The target is a plasmid stabilization system protein from Clostridia.

Target sequence: MQYRLRVTREASEDVTGLAGYIARKFANIDAALNFLDKYDKEVQRLTNFPFGYRGVSFEYRGYEIRIKSFGTYNVFFTVDIAEKQVFVLRVLKDRQDWKTILGSQDEYHFE

Starting binder sequence: DEEEEEEEKIDLKILRKLVEQLQERLKERSKKGKGSKNSTSYKALLALAEEFEEEEKEIEERAKQ

Modelled complex:
């Protein structure tokens, strides 16, 4: 059973920003593309079994926020069982203070 | 000052390289045609191209002042 993926504007901006950071850091667009390709694969896997990932101590609109890690990055998402949707809220580097970010974020924007 | 000017030249050199690489990769993915235009990779490349090109223009405009 496959869930429909919904990505917030915030998460999209996170991904683009991380890709840009990687491109600048290595002066190499291919490094950024490798990150983007890995991200796409990890998020696609997420839609097959979203409950295999632990929650963190935050919620969005009553849904438990869960974490999926890949490399040094974390995907924060929620699952709507009734509508069979996965909402990707943020994509952050593991050294970012995601606890403060998630704790202070109370609205997300869908495209 | 000379140190500040040298840093801008280095930033602009790296940025121009990235823009050239971006344009090449966009051309390659566009030539393949398929569902690649809806991929996160393609959308991110477009967004980065716009961002880096605008930054390049901004640095060049500042150098004229």

All structures and binding outcomes here are computed predictions, not laboratory measurements.

## Mutant 1

T40R+E51L is expected to reduce affinity relative to the starting design. Binder position 40 trades packing against target Tyr39 for a salt bridge to Asp40, while position 51 gives up its salt bridge to target Arg24 and rests on Thr16. Both edits sit on the binder's second helix, and their effects cannot be separated here. The starting design stays.

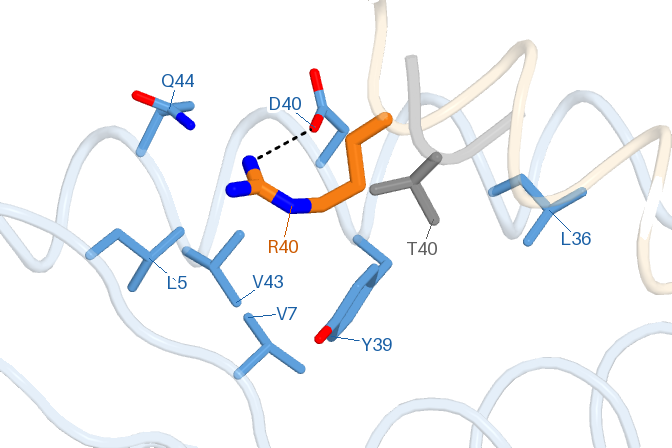
T40R near target Tyr39 and Asp40, with the old side chain gray, the new one orange and target residues blue. Throughout, dashed lines are the polar contacts of just the one model drawn; the text follows the consensus of the predictions, so the two can differ.

## Mutant 2

T40R+L45M is predicted to boost binding and becomes the best design so far. Binder Arg40 again pairs with target Asp40 and also touches Val43. Binder Met45 lies against target Leu33 as leucine did, perhaps fitting better through its flexibility. The salt bridge from binder Glu51 to target Arg24 disappears here too, so it appears dispensable.

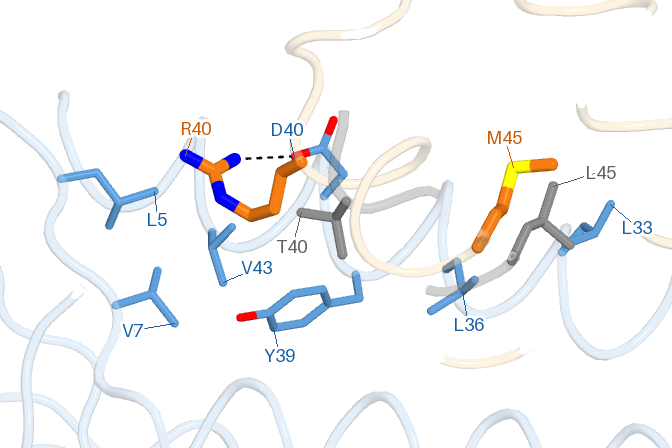
T40R+L45M with target Leu33, Asp40 and Val43.

## Mutant 3

With E7R+I14M+S41M, predicted binding is about the same, and the edits are not kept. On the binder's first helix, Met14 extends the contact with target Ala27 to Arg24, while position 7 remains without a partner. On the second helix, Met41 replaces a hydrogen bond to target Asp37 with packing on Leu33, Leu36 and Asp37. Losses elsewhere, including binder Arg29's salt bridge to target Asp37, may offset these gains.

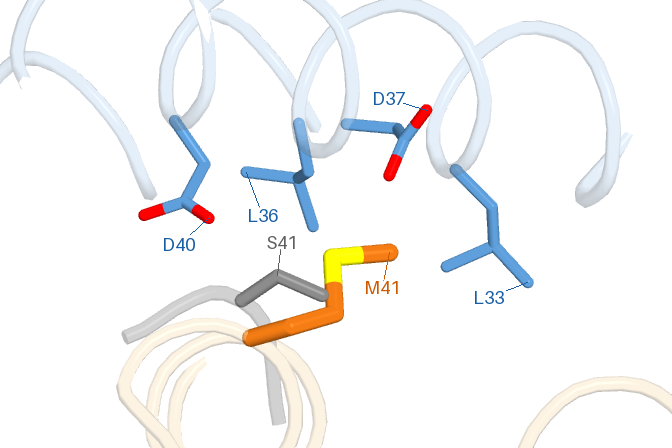
S41M beside target Leu33, Leu36 and Asp37.

## Mutant 4

I14W+L22K+F52H+E55H is expected to reduce affinity sharply, leaving no reliable placement for the binder. In the best design so far, binder Ile14 touches target Ala27, Leu22 covers target Ile29, Phe52 lies over target Gly20, Ala23 and Arg24, and Glu55 pairs with that arginine. Putting a charge against a hydrophobic residue and removing a salt bridge are plausible costs, though neither is tested alone.

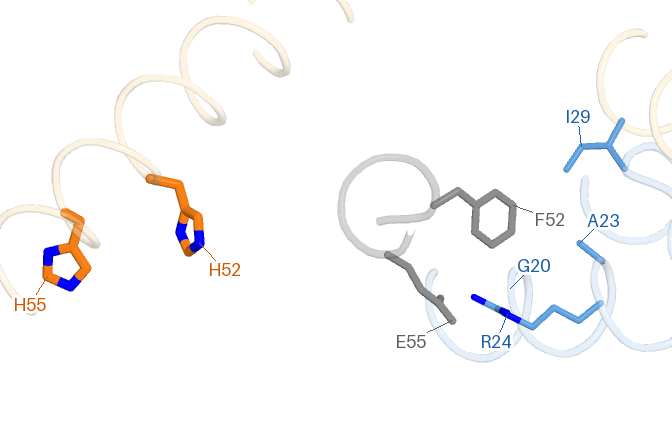
F52H+E55H laid onto the earlier design's pose, near target Gly20, Ala23 and Arg24.

## Mutant 5

L18F+L22F+R40Q+L48F is predicted to diminish binding greatly. The complex is too uncertain for new contacts to be read. Binder Leu18 and Leu22 had met at target Ile29, and Leu48 had rested on target Thr16 and Ala19. Several phenylalanines together may crowd this surface, and glutamine cannot sustain the salt bridge to target Asp40.

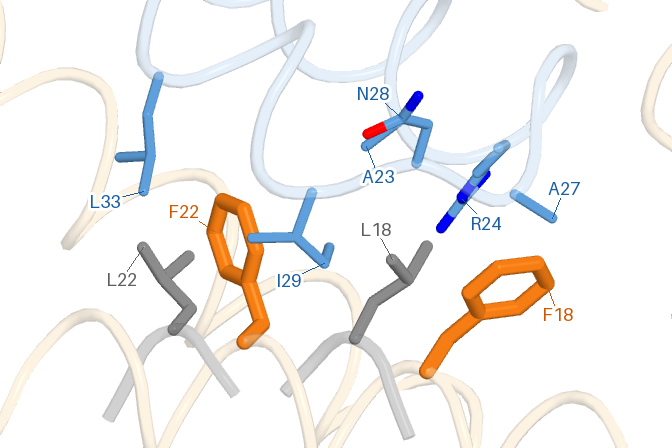
L18F+L22F with target Ala23, Ala27 and Ile29.

## Mutant 6

S41M+A44L+E51L is expected to reduce affinity and is set aside. The binder shifts: position 44 moves from target Leu36 to Ala19, Leu51 meets target Arg24, and position 41 exchanges its hydrogen bond to target Asp37 for packing on Leu33. Binder Arg25 loses target Leu33, and binder Arg29 loses target Asp37. The displacement may cost more than the new packing returns.

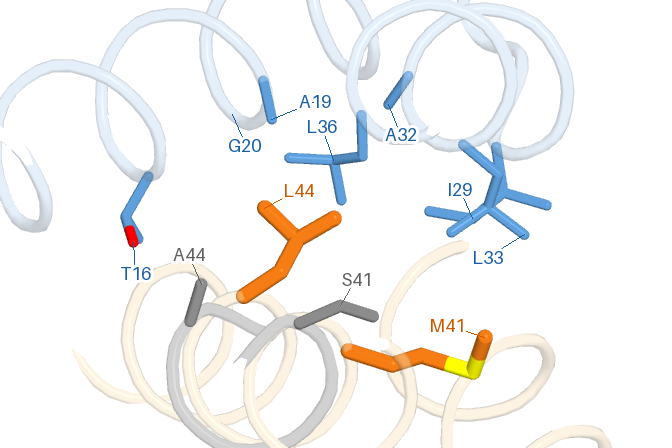
A44L+S41M near target Ala19, Leu33 and Leu36, with the old binder laid onto the new pose.

## Mutant 7

For L15F+A44Q+L48F+E51Q, the prediction is diminished binding. Binder Phe48 spreads across the target from Ala19 to Leu36, Phe15 meets target Arg24, Gln44 leaves target Leu36 for Val15, and Gln51 hydrogen-bonds to target Thr16. Meanwhile, binder Leu18 loses target Ala23 and Arg24, suggesting that the added bulk disturbs an existing fit.

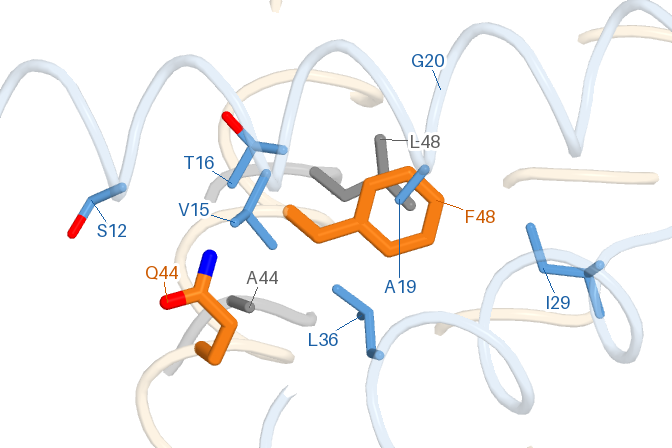
L48F+A44Q among target Val15, Ala19, Ile29 and Leu36.

## Mutant 8

V19I+S36T+S41M+E51L is expected to enhance affinity, and all four edits carry forward. Binder Met41 covers target Leu33 and Leu36 in place of serine's hydrogen bond to Asp37, and binder Leu51 settles on target Thr16, which glutamate only grazed. Binder positions 19 and 36 make no lasting target contact. Better nonpolar coverage is a reasonable explanation, but mutant 6 also contains S41M+E51L, so any benefit seems to depend on the accompanying edits.

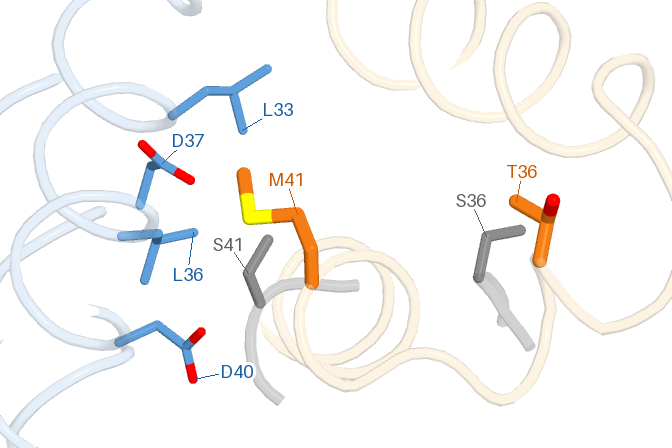
S41M+S36T, shown with target Leu33, Leu36 and Asp37.

## Mutant 9

I14M+Q21V+I59T is predicted to diminish binding severely, and no dependable complex emerges. Valine cannot reproduce binder Gln21's side-chain hydrogen bond to the backbone of target Ile29. Binder Ile14 had touched target Ala27, while Ile59 had no stable target partner. These contacts do not establish why the loss is so large.

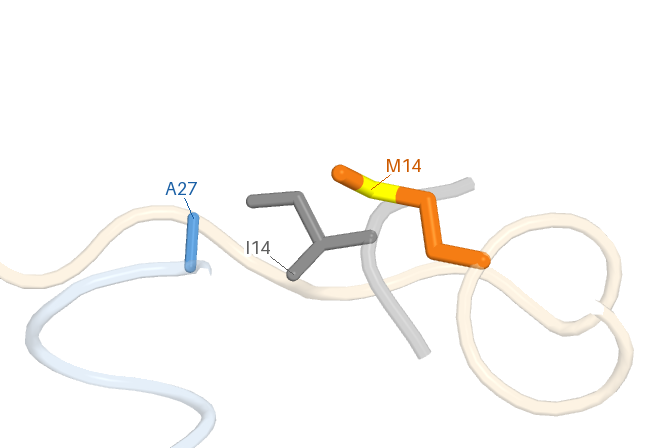
I14M laid onto the earlier design's pose, beside target Ala27.

## Mutant 10

Reduced affinity is expected from L18Y+A44S+M45R. Binder Tyr18 hydrogen-bonds to the backbone of target Ala23 and Asn28 but packs less widely than leucine. Binder Ser44 stays on target Leu36, and Arg45 keeps target Leu33 while adding a salt bridge to Asp37. Binder Met41, however, loses target Leu33 and Leu36. The new polar bonds apparently fail to repay the lost hydrophobic packing.

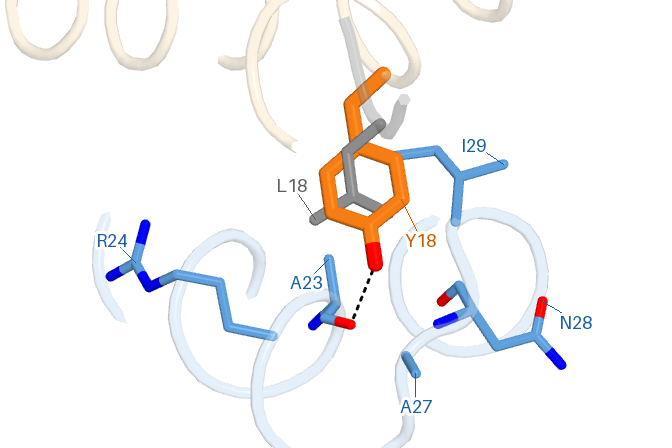
L18Y with target Ala23, Asn28 and Ile29.

## Mutant 11

L51F+F52R is expected to reduce affinity drastically, with the binder's position left unresolved. Binder Leu51 had rested on target Thr16, and Phe52 on target Gly20 and Ile29. Glycine leaves room for a flat ring against the helix. Arginine may fill that space poorly and brings positive charge near target Arg24, though the larger residue at binder position 51 may also contribute.

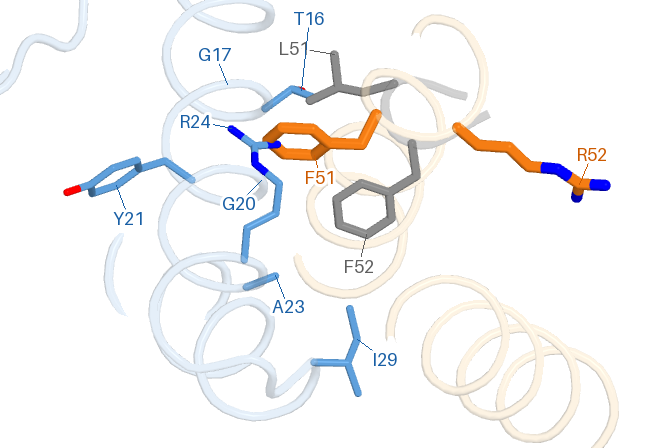
F52R+L51F laid onto the earlier design's pose, near target Thr16, Gly20 and Arg24.

## Mutant 12

L18G+Q21F+L48P is predicted to diminish binding steeply. The binder adopts a different pose, in which position 18 abandons the target patch from Ala23 to Ile29, position 21 loses target Ile29, and position 48 leaves target Ala19. The new residues make glancing contacts at most. Glycine and proline both tend to destabilize helices, so the fold may suffer along with the interface.

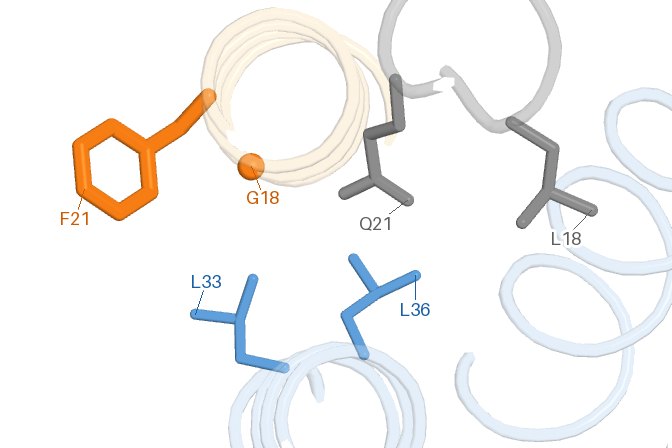
L18G+Q21F with target Leu33 and Leu36, the old binder laid onto the new pose.

## Mutant 13

R25K+M41F+L51T+E55W is expected to reduce affinity by a wide margin. Yet binder Lys25 retains target Asp30 and Leu33, Phe41 still covers target Leu33 and Leu36, and Thr51 stays on target Thr16. Binder Trp55 replaces the salt bridge to target Arg24 with packing on Gly20, Tyr21 and Arg24, and binder Asp11 takes over the charge pairing. Binder Arg40 loses target Gln44, but the contacts offer little explanation for so large a drop.

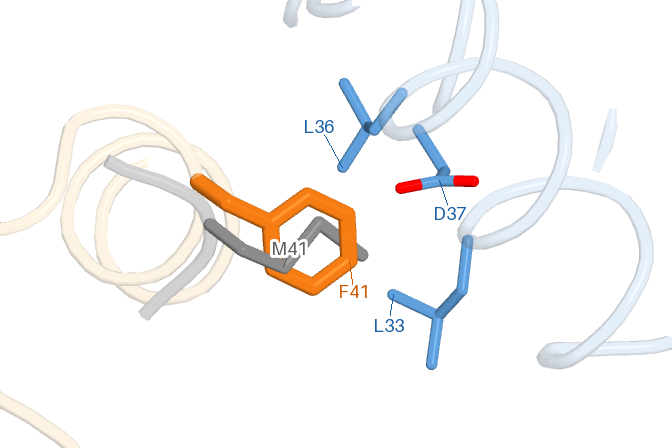
M41F against target Leu33, Leu36 and Asp37.

## Mutant 14

I14M+Q21V+E55N leaves expected affinity essentially unchanged, so the best design so far stands. Binder Met14 adds packing on target Arg24, which Asn55 only brushes in place of the former salt bridge. Binder Val21 keeps touching target Ile29 without the hydrogen bond. Neither polar bond seems essential here. Since mutant 9 shares I14M+Q21V, suspicion for that loss turns toward I59T, perhaps acting through the binder's fold.

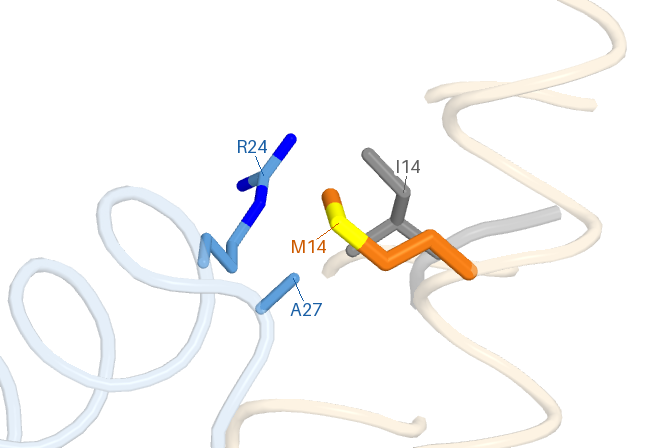
I14M beside target Arg24 and Ala27.

## Mutant 15

Little change in binding is predicted for K31R+N38K+A44M, which is not adopted. Binder Met44 keeps alanine's contact with target Leu36 and reaches on to Tyr39 and Asp40. Binder positions 31 and 38, in the first helix and the connecting loop, have no steady partner before or after. There seems to be room at position 44, with no evident reward for filling it.

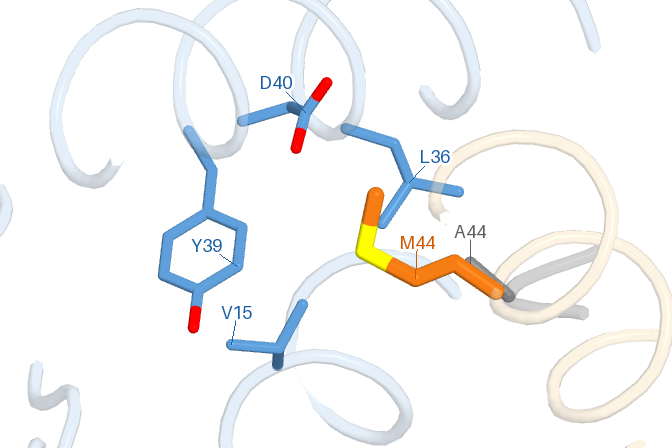
A44M with target Leu36, Tyr39 and Asp40.

## Mutant 16

R40E+M41L+M45G+F52R is predicted to diminish binding dramatically and yields no trustworthy pose. Binder Glu40 would face target Asp40 with a like charge where there had been a salt bridge. Both binder methionines on target Leu33 are replaced, one by glycine, and the ring over target Gly20 is gone again. Any of these could contribute.

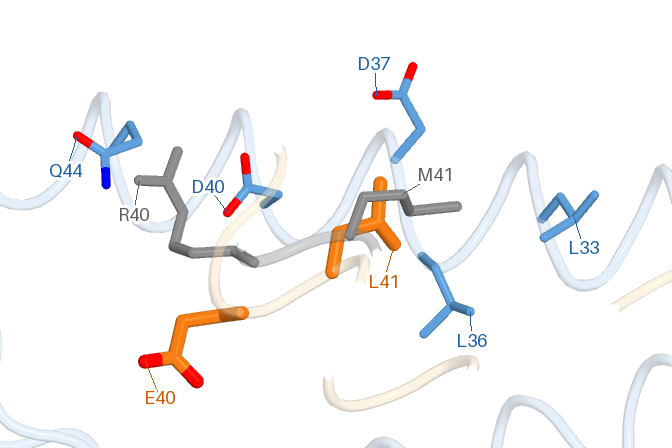
M41L+R40E near target Leu33, Leu36 and Asp40.

## Mutant 17

E7R+I14M+A63L is expected to enhance affinity, making it the best design so far. Binder Met14 spans target Ala27 and Arg24, whereas isoleucine reached only Ala27; its long, flexible side chain may suit arginine's nonpolar stem. Binder positions 7 and 63 still form no persistent target contact. Because I14M also appears in mutants with unchanged or much weaker predicted binding, its added contact does not by itself explain the gain.

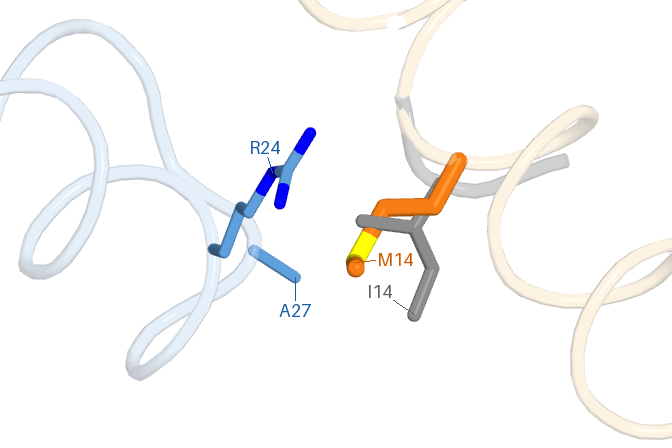
I14M next to target Arg24 and Ala27.

## Mutant 18

With I10A+K13A+A44L, predicted affinity holds about level, and the edits are not carried forward. Binder Leu44 adds target Tyr39 to its contact with Leu36, and binder Arg40 gains a hydrogen bond to target Gln44. Binder positions 10 and 13 do not steadily engage the target in either form. Once more, extra contacts bring no clear return.

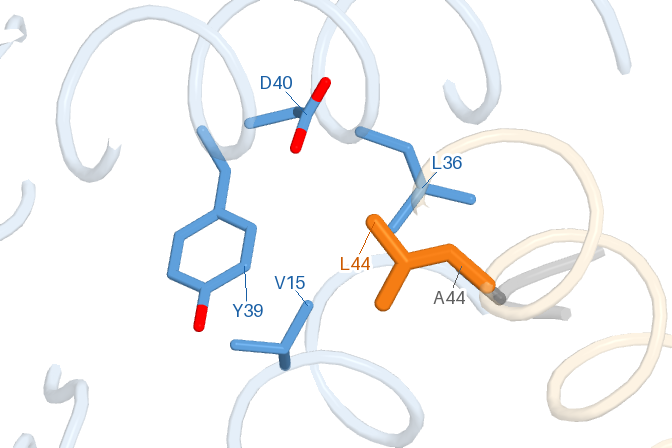
A44L beside target Leu36 and Tyr39.

## The overall best design

Mutant 17 is the overall best. It carries E7R+I14M+V19I+S36T+T40R+S41M+L45M+E51L+A63L, has a confidently modelled interface, and is expected to enhance affinity greatly over the starting design.

Final binder sequence: DEEEEEREKIDLKMLRKLIEQLQERLKERSKKGKGTKNSRMYKAMLALAELFEEEEKEIEERLKQ

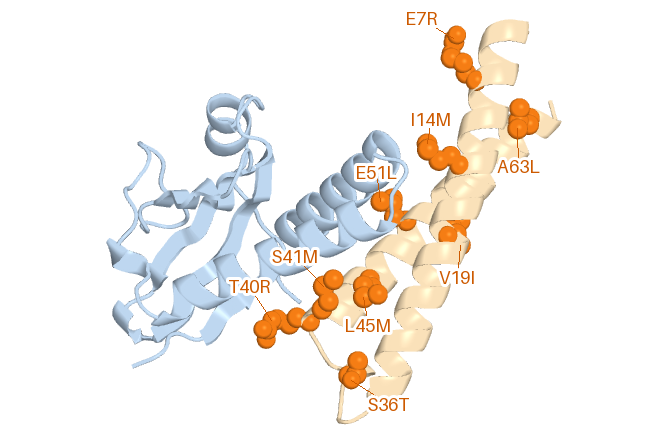
The final complex, with the target pale blue, the binder pale orange and side chains that differ from the start as orange spheres.

## What the target wants

The predictions favor a hydrophobic face spread over both binder helices. On the first, Met14, Leu18, Gln21 and Leu22 cover the target stretch from Ala23 to Ile29. On the second, flexible Met41 and Met45 join Ala44 over target Leu33 and Leu36. Binder Leu48 and Leu51 meet target Ala19 and Thr16, and the ring of binder Phe52 covers target Gly20.

Complementary charges border that face: binder Arg25 with target Asp30, binder Arg40 with target Asp40, and binder Glu55 with target Arg24, although the last appears replaceable.

Because the edits come in groups, the cautions are inferences. The predictions disfavor charged or polar replacements at binder positions 22, 45 and 52, aromatic rings at 18 and 48, a negative charge at 40, and glycine or proline in the contacting helices. Enlarging position 44 shows no benefit. Overall, they favor leucine and methionine packing that preserves the pose over extra bulk or polar bonds gained at its expense.